The target is a bacterial protein of the GrpB family. Its site combines an acidic loop, a neighbouring patch of helix and strand, and a pocket lined with both polar and nonpolar side chains.

Target sequence: MGLKVGTVKLEEYNPKWKDMYLEEEKNLKEMFGDVALAIEHIGSTSVEGLSAKPIIDIAIGVKNLSDFDKVAKKFMVDPYSVKEDSTEGEILVRKGNEDNRTHFIHVMEIEGKRYIESLLFRDYLRKNVWALKEYEDLKKDLAIKYADDRKKYTASKNEFINKILKLAYEEK

Starting design, an 80-residue minibinder: QLSLWERLKKAAERLKKKELKKAKSESERRRILRRFKIVKIVMRVADPTDPEAMKRFEKFFHSFMRSISEGGDDDDDDFR

Here is the predicted structure of the unmutated complex.
Amino acid sequence: MGLKVGTVKLEEYNPKWKDMYLEEEKNLKEMFGDVALAIEHIGSTSVEGLSAKPIIDIAIGVKNLSDFDKVAKKFMVDPYSVKEDSTEGEILVRKGNEDNRTHFIHVMEIEGKRYIESLLFRDYLRKNVWALKEYEDLKKDLAIKYADDRKKYTASKNEFINKILKLAYEEK
Amino acid sequence: QLSLWERLKKAAERLKKKELKKAKSESERRRILRRFKIVKIVMRVADPTDPEAMKRFEKFFHSFMRSISEGGDDDDDDFR
């Protein structure tokens, strides 16, 4: 189950999200081969008990982003596509079509800030029920406010995310 | 198909130069460079003699041109 591009709809935590991740992890291990130094379930669907958009986020830790060139052809075939404009520090591969995105596959340098923080944020929410609950409440409020504006929904979460990352760095 | 492909490569390079000349900040310049790096990867790995590959390229190209005109800011890559 996925989500239409540009919309925001949160679902209660669904245990099947772990199965969806594990199934895709098997595919990605084969497709990336030695290029993937690590494959991780990240984002809100990786936090048990957290309501989330029903799209599985996966981090692929690579040595250098340019190593993606070695496997890029495999991701030019349906149901995969490479996003034409990605955030600095990642190459984004999508699985599914515009009406039903099921997975976002984030190729990031394993020693890069973006990869490290994806794990720190996930791990902090997994360990800290107060943070999980506060984030869930925030997302529910924002999903109502920005139901048809995923960009503003995402941007409005940044202050909370930065707060959690600061706390996570302090515990290291 | 090959001649069309070479024309598209040249057009992409001309567009890259045009977009870089219009950039007003280092952030905008880096974004332009990232976009054209992705285009370069897609064109390098595409097989212009395969009709299905060409359909996928056309879909990618339409999205790419839209991202140039609209800024291409959607939240697909925000996983936090």

At the start, arginines on the binder's second helix pair with target D85 and E88, its third helix rests against target E84, and its acidic tail places F79 in the pocket. Every statement about binding here is a computed outcome drawn from predicted structures, with nothing measured.

## Variant 1: F60Y and F79Y

What happens when F60Y and F79Y add hydroxyls to rings in the third helix and the tail?

Prediction: The modelled interaction gets much weaker. In the starting design, our first baseline, F60 lies against target E84, while F79 sits among target I42, D57, H106, R114 and S118. The variant cannot be placed reliably on the target. Burying a hydroxyl without a partner may be costly, but either edit could be responsible.

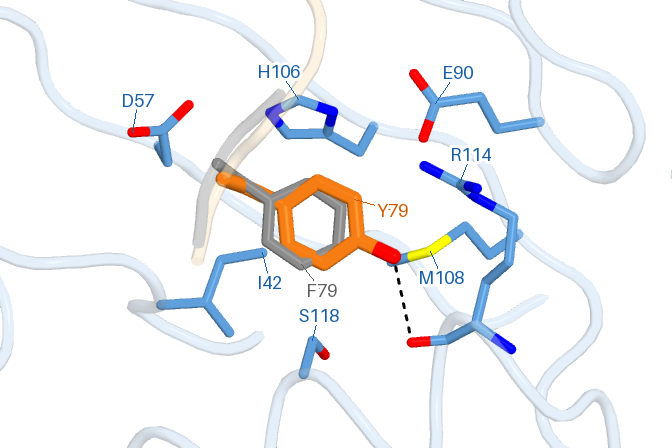
F79Y near target I42, H106 and R114, with the old side chain gray, the new one orange and target residues blue. Dashes in these pictures mark polar contacts in a single prediction; the text follows the consensus of the predictions, so the two can differ.

## Variant 2: R35K and I38A

How does the second helix respond to R35K, which keeps a charge, and I38A, which shortens a side chain?

Prediction: A far weaker modelled interaction results. Baseline R35 forms a salt bridge with target D85, and I38 touches target E84 and I91. No dependable arrangement emerges for the variant, so we can only infer that alanine gives up packing or that lysine pairs less well.

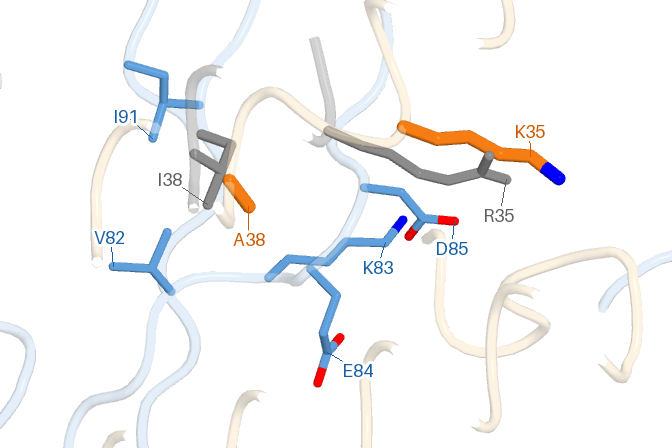
R35K and I38A with target E84, D85 and I91.

## Variant 3: V42Y and R80F

What comes of placing aromatic rings in the second helix and at the tail's tip with V42Y and R80F?

Prediction: The modelled interaction gets stronger, and both edits enter the baseline. Y42 keeps valine's contact with target M76 and also reaches V82, hydrogen bonding to its backbone. F80 gives up arginine's salt bridge to target E117 but adds L165 to its contacts with F121 and I161. Both rings plausibly cover more nonpolar surface, though their contributions cannot be separated.

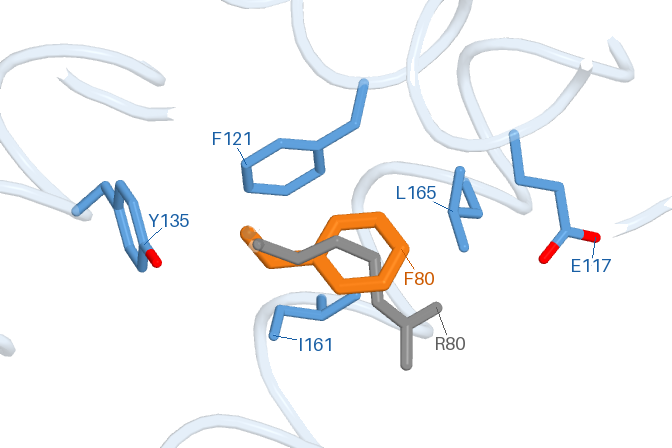
R80F among target E117, F121, I161 and L165.

## Variant 4: Y42K and D77F

Suppose Y42K puts a charge on the second helix while D77F removes one from the tail. What follows?

Prediction: The modelled interaction weakens sharply. Baseline Y42 engages target M76 and V82, and D77 hydrogen bonds to target T87 beside L92. The variant's placement is too uncertain to read contacts from. Lysine may suit the nonpolar patch poorly, and phenylalanine may crowd the tail.

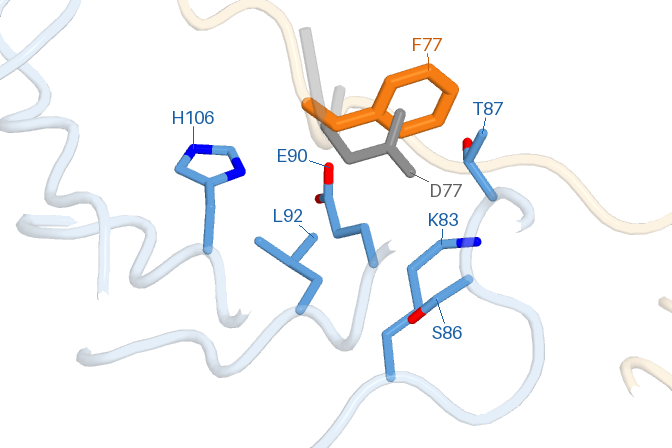
D77F with target T87, E90 and L92.

## Variant 5: R56Q and F79M

What do R56Q in the third helix and F79M in the tail do together?

Prediction: They strengthen the modelled interaction and are carried forward. R56 only grazes target V77 and D78, whereas Q56 settles against both and hydrogen bonds to the latter. Binder K59 also gains a salt bridge to target D78. M79 retains most pocket contacts, losing target D57 and a backbone hydrogen bond with G43. The gain could come from the new polar contacts, methionine's flexibility, or both.

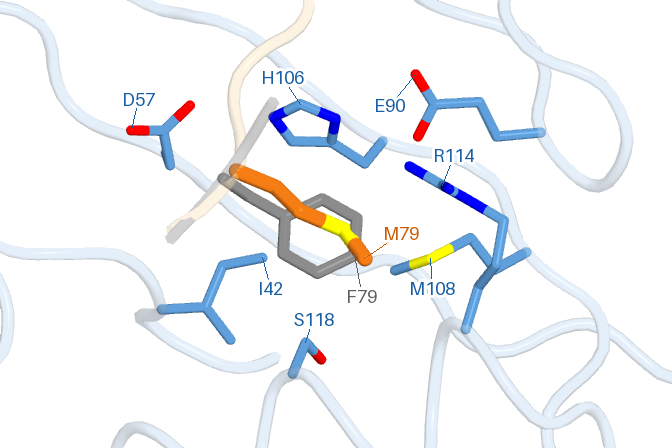
F79M amid target I42, H106, M108, R114 and S118.

## Variant 6: V45F and D78E

Does it matter if V45F enlarges a second-helix side chain and D78E lengthens an acid in the tail?

Prediction: The modelled interaction is about the same, so the baseline stays. F45 adds target M76 to valine's contact with K73. Binder E78 preserves the salt bridges to target K53 and K157 but leaves T154. Small gains and losses may cancel.

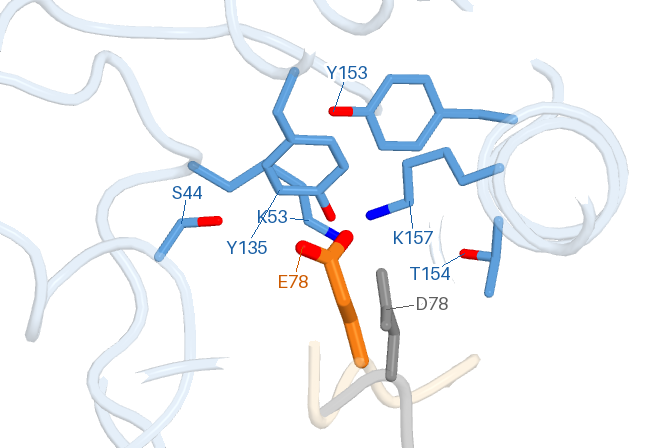
Binder D78E near target K53, T154 and K157.

## Variant 7: S63V and F80Y

What if S63V takes a hydroxyl from the third helix and F80Y adds one to the last residue?

Prediction: Little changes in the modelled interaction, and neither edit is kept. Binder position 63 stays peripheral, brushing target E98 instead of E84. Y80 meets target F121 and I161 as phenylalanine does, with an added backbone hydrogen bond to S44. The shared ring seems to matter more than the hydroxyl.

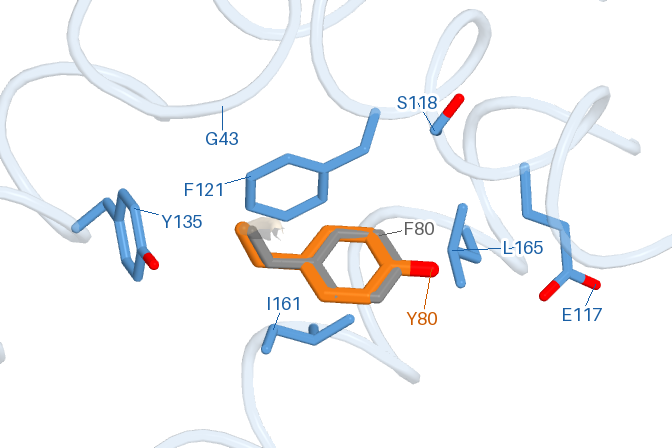
F80Y beside target F121, Y135 and I161.

## Variant 8: I38L and D77R

How does the design fare when I38L moves a branch in the second helix and D77R reverses a tail charge?

Prediction: Its modelled interaction becomes much weaker. L38 keeps target V82 but loses E84. R77 scarcely reaches target T87, giving up aspartate's hydrogen bond there and its contact with L92. Binder Y42 also parts from target V82. Removing an acid near target E90 looks attractive electrostatically, but changes in shape may outweigh that.

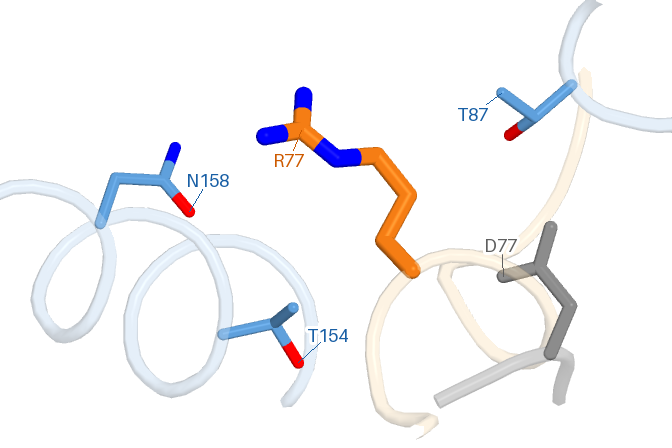
D77R with target T87, T154 and N158, the old binder overlaid on the new pose.

## Variant 9: D73S and D77G

What is the effect of removing acids from the tail through D73S and D77G?

Prediction: The modelled interaction holds roughly steady, leaving the baseline in place. D73 pairs with target K83 but lies near the like-charged D85, while S73 makes a backbone hydrogen bond to target K151. G77 loses the hydrogen bond to target T87 and sheds the charge near E90. Relief from repulsion may offset the lost attractions.

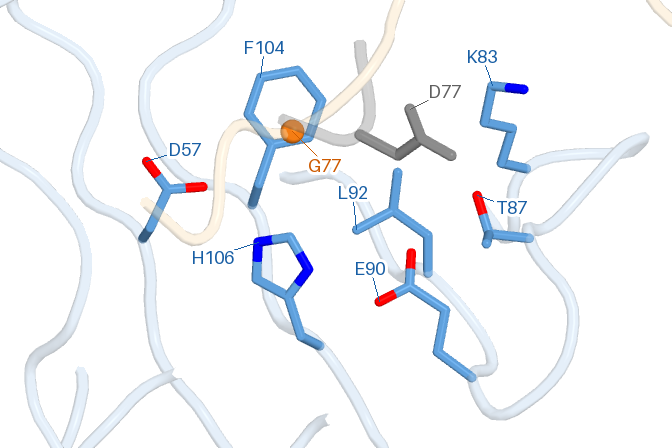
D77G near target T87, E90, L92 and F104.

## Variant 10: R34I and S63A

Where do the nonpolar edits R34I and S63A, in the second and third helices, take us?

Prediction: To a weaker modelled interaction. R34 hydrogen bonds to the backbone of target S86 and lies along E88, but I34 merely skims target L65 and I91. A63 does rest against target E84, which serine hardly reaches. Losing arginine's hold on the loop is the likelier cause, though it is not isolated.

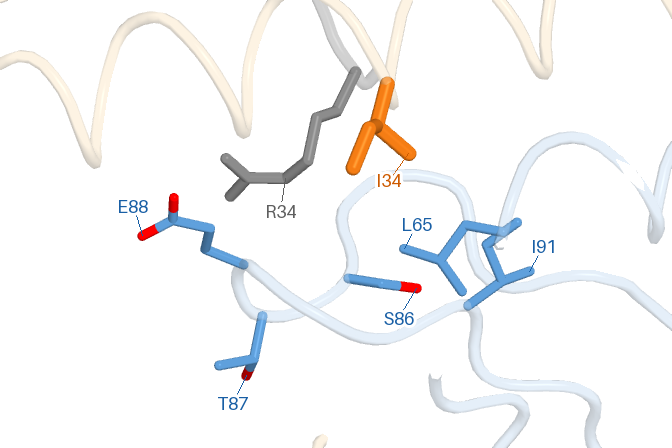
R34I with target L65, S86, E88 and I91.

## Variant 11: I38A and M79K

What should we expect from I38A in the second helix alongside M79K in the tail?

Prediction: The modelled interaction gets far weaker. A38 retains target E84 but loses V82. K79 touches the same pocket residues as methionine, yet brings a positive charge close to target R114. Repulsion and lost helix packing may both contribute. Notice that similar neighbours need not mean equally suitable chemistry.

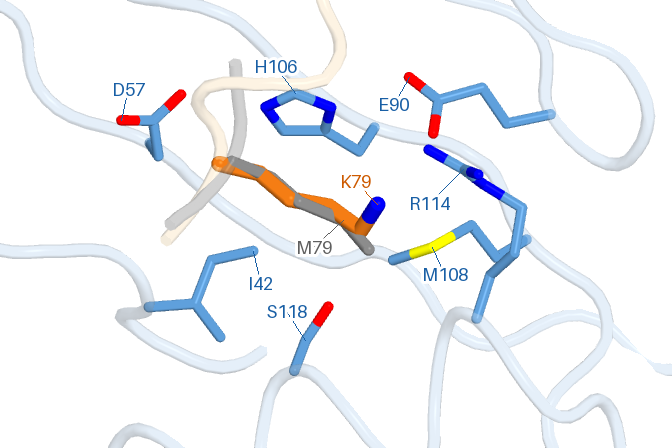
M79K among target I42, H106, M108 and R114.

## Variant 12: R31I and R35E

How does the target's acidic loop receive R31I and R35E on the second helix?

Prediction: The pair weakens the modelled interaction. Both arginines form salt bridges with target D85. I31 instead lies against target S86 and E88, while E35 touches D85 and hydrogen bonds to the S86 backbone. These contacts apparently do not repay the loss of complementary charge.

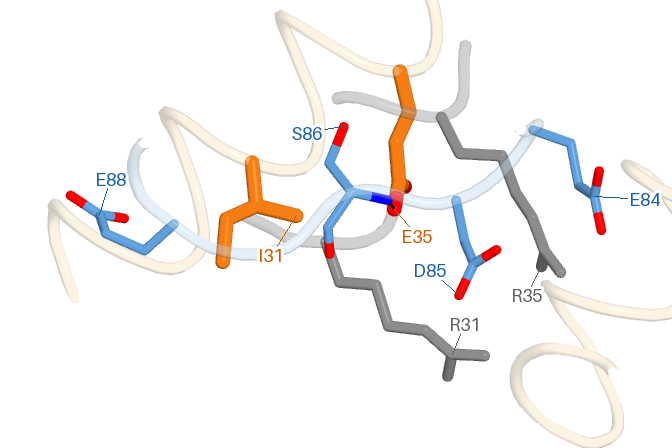
R31I and R35E facing target E84, D85, S86 and E88.

## Variant 13: R34H and D74A

And what about R34H in the second helix with D74A in the tail?

Prediction: The modelled interaction comes out weaker. H34 stays against target E88 and exchanges arginine's hydrogen bond to the S86 backbone for bonds to the backbones of T87 and E90. A74 cannot keep aspartate's salt bridge to target K83, and binder R31 loses its bridge to target D85. Those lost charge pairs may outweigh the new bonds.

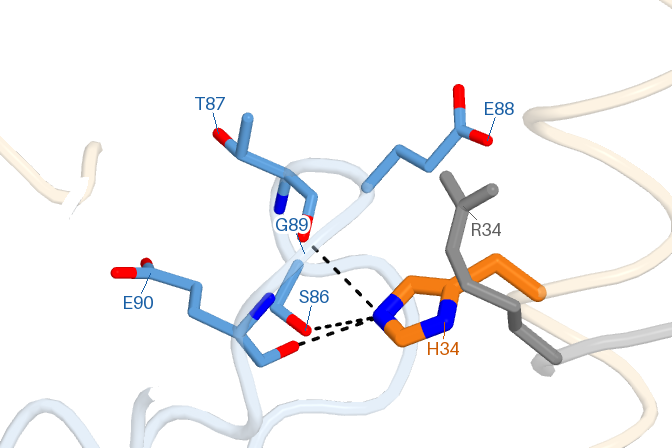
R34H beside target S86, T87, E88 and E90.

## Variant 14: I41L and M79I

What happens if I41L in the second helix and M79I in the tail change shape while staying nonpolar?

Prediction: The modelled interaction grows stronger, making this the new baseline. I41 touches target M76, whereas L41 also reaches D69 and A72. I79 keeps target I42, H106, R114 and S118 but leaves M108, and the adjacent binder F80 gains target E117 and L165. Broader helix packing or a better seated tail could explain the gain.

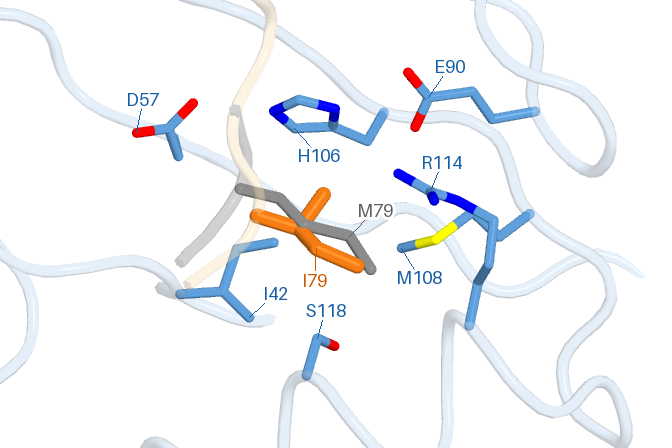
M79I amid target I42, H106, R114 and S118.

## Variant 15: Q56R and D77G

What does restoring a third-helix arginine with Q56R do when paired with D77G in the tail?

Prediction: The modelled interaction is essentially unchanged, and the baseline stands. R56 keeps target V77 but lacks glutamine's hydrogen bond to the backbone of target D78, and binder K59 loses its salt bridge there. G77 removes the charge near target E90, while binder D74 gains contact with target R150. The effects may balance.

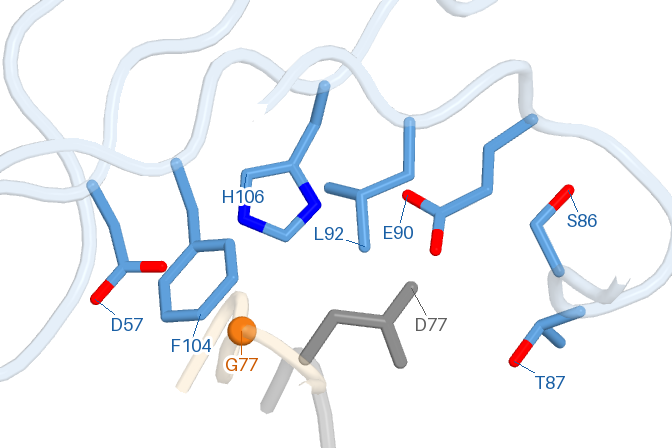
D77G with target D57, E90, L92 and H106.

## Variant 16: R44K and K59R

Does exchanging basic side chains, R44K in the second helix and K59R in the third, make a difference?

Prediction: The modelled interaction stays about level, so neither edit is adopted. R44 only brushes target D69, and K44 finds no consistent partner. R59 forms the same salt bridge to target D78 as lysine, suggesting that either positive side chain serves.

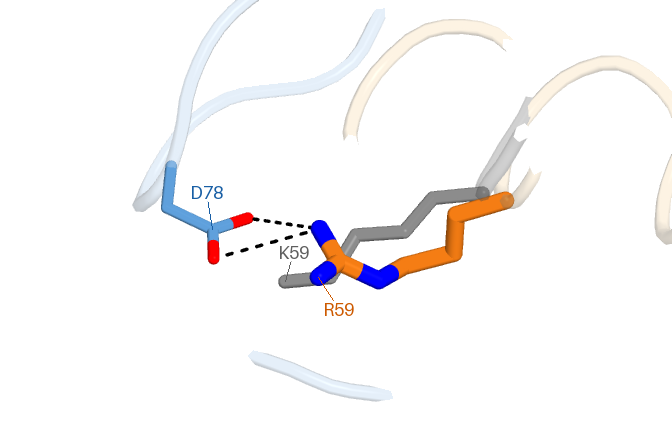
K59R opposite target D78.

## What this target wants

The best design is variant 14, which carries I41L, V42Y, R56Q, F79I and R80F. Its modelled interaction is much stronger than the starting design's, and its interface is predicted with confidence.

Final sequence: QLSLWERLKKAAERLKKKELKKAKSESERRRILRRFKIVKLYMRVADPTDPEAMKQFEKFFHSFMRSISEGGDDDDDDIF

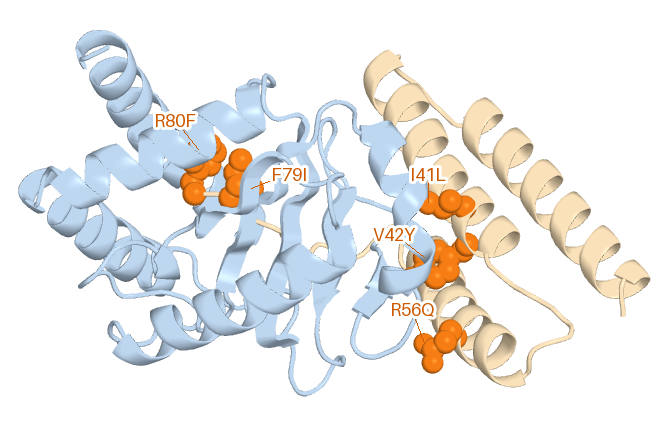
The whole final complex, with the target pale blue, the binder pale orange and side chains that differ from the start as orange spheres.

Because edits come in pairs, preferences at single positions remain inferences. Along the binder's second helix, the predictions favor arginines at 30, 31, 34 and 35 facing the target's acidic loop, followed by I38, L41, Y42 and V45 covering the patch around target M76 and V82. On the third helix, they favor polar partners for target D78, such as Q56 and a basic residue at 59, while F60 and F64 lie against target E84.

In the tail, the predictions favor a nonpolar side chain at 79, isoleucine in the best design, and an aromatic ring at 80 against target F121 and I161. Binder position 77 accepts aspartate or glycine.

The changes to avoid are those that accompany weaker modelled interactions: replacing binder R34, R35 or I38, putting lysine at 42, adding bulk at 77, and bringing a hydroxyl or positive charge into the pocket at 79.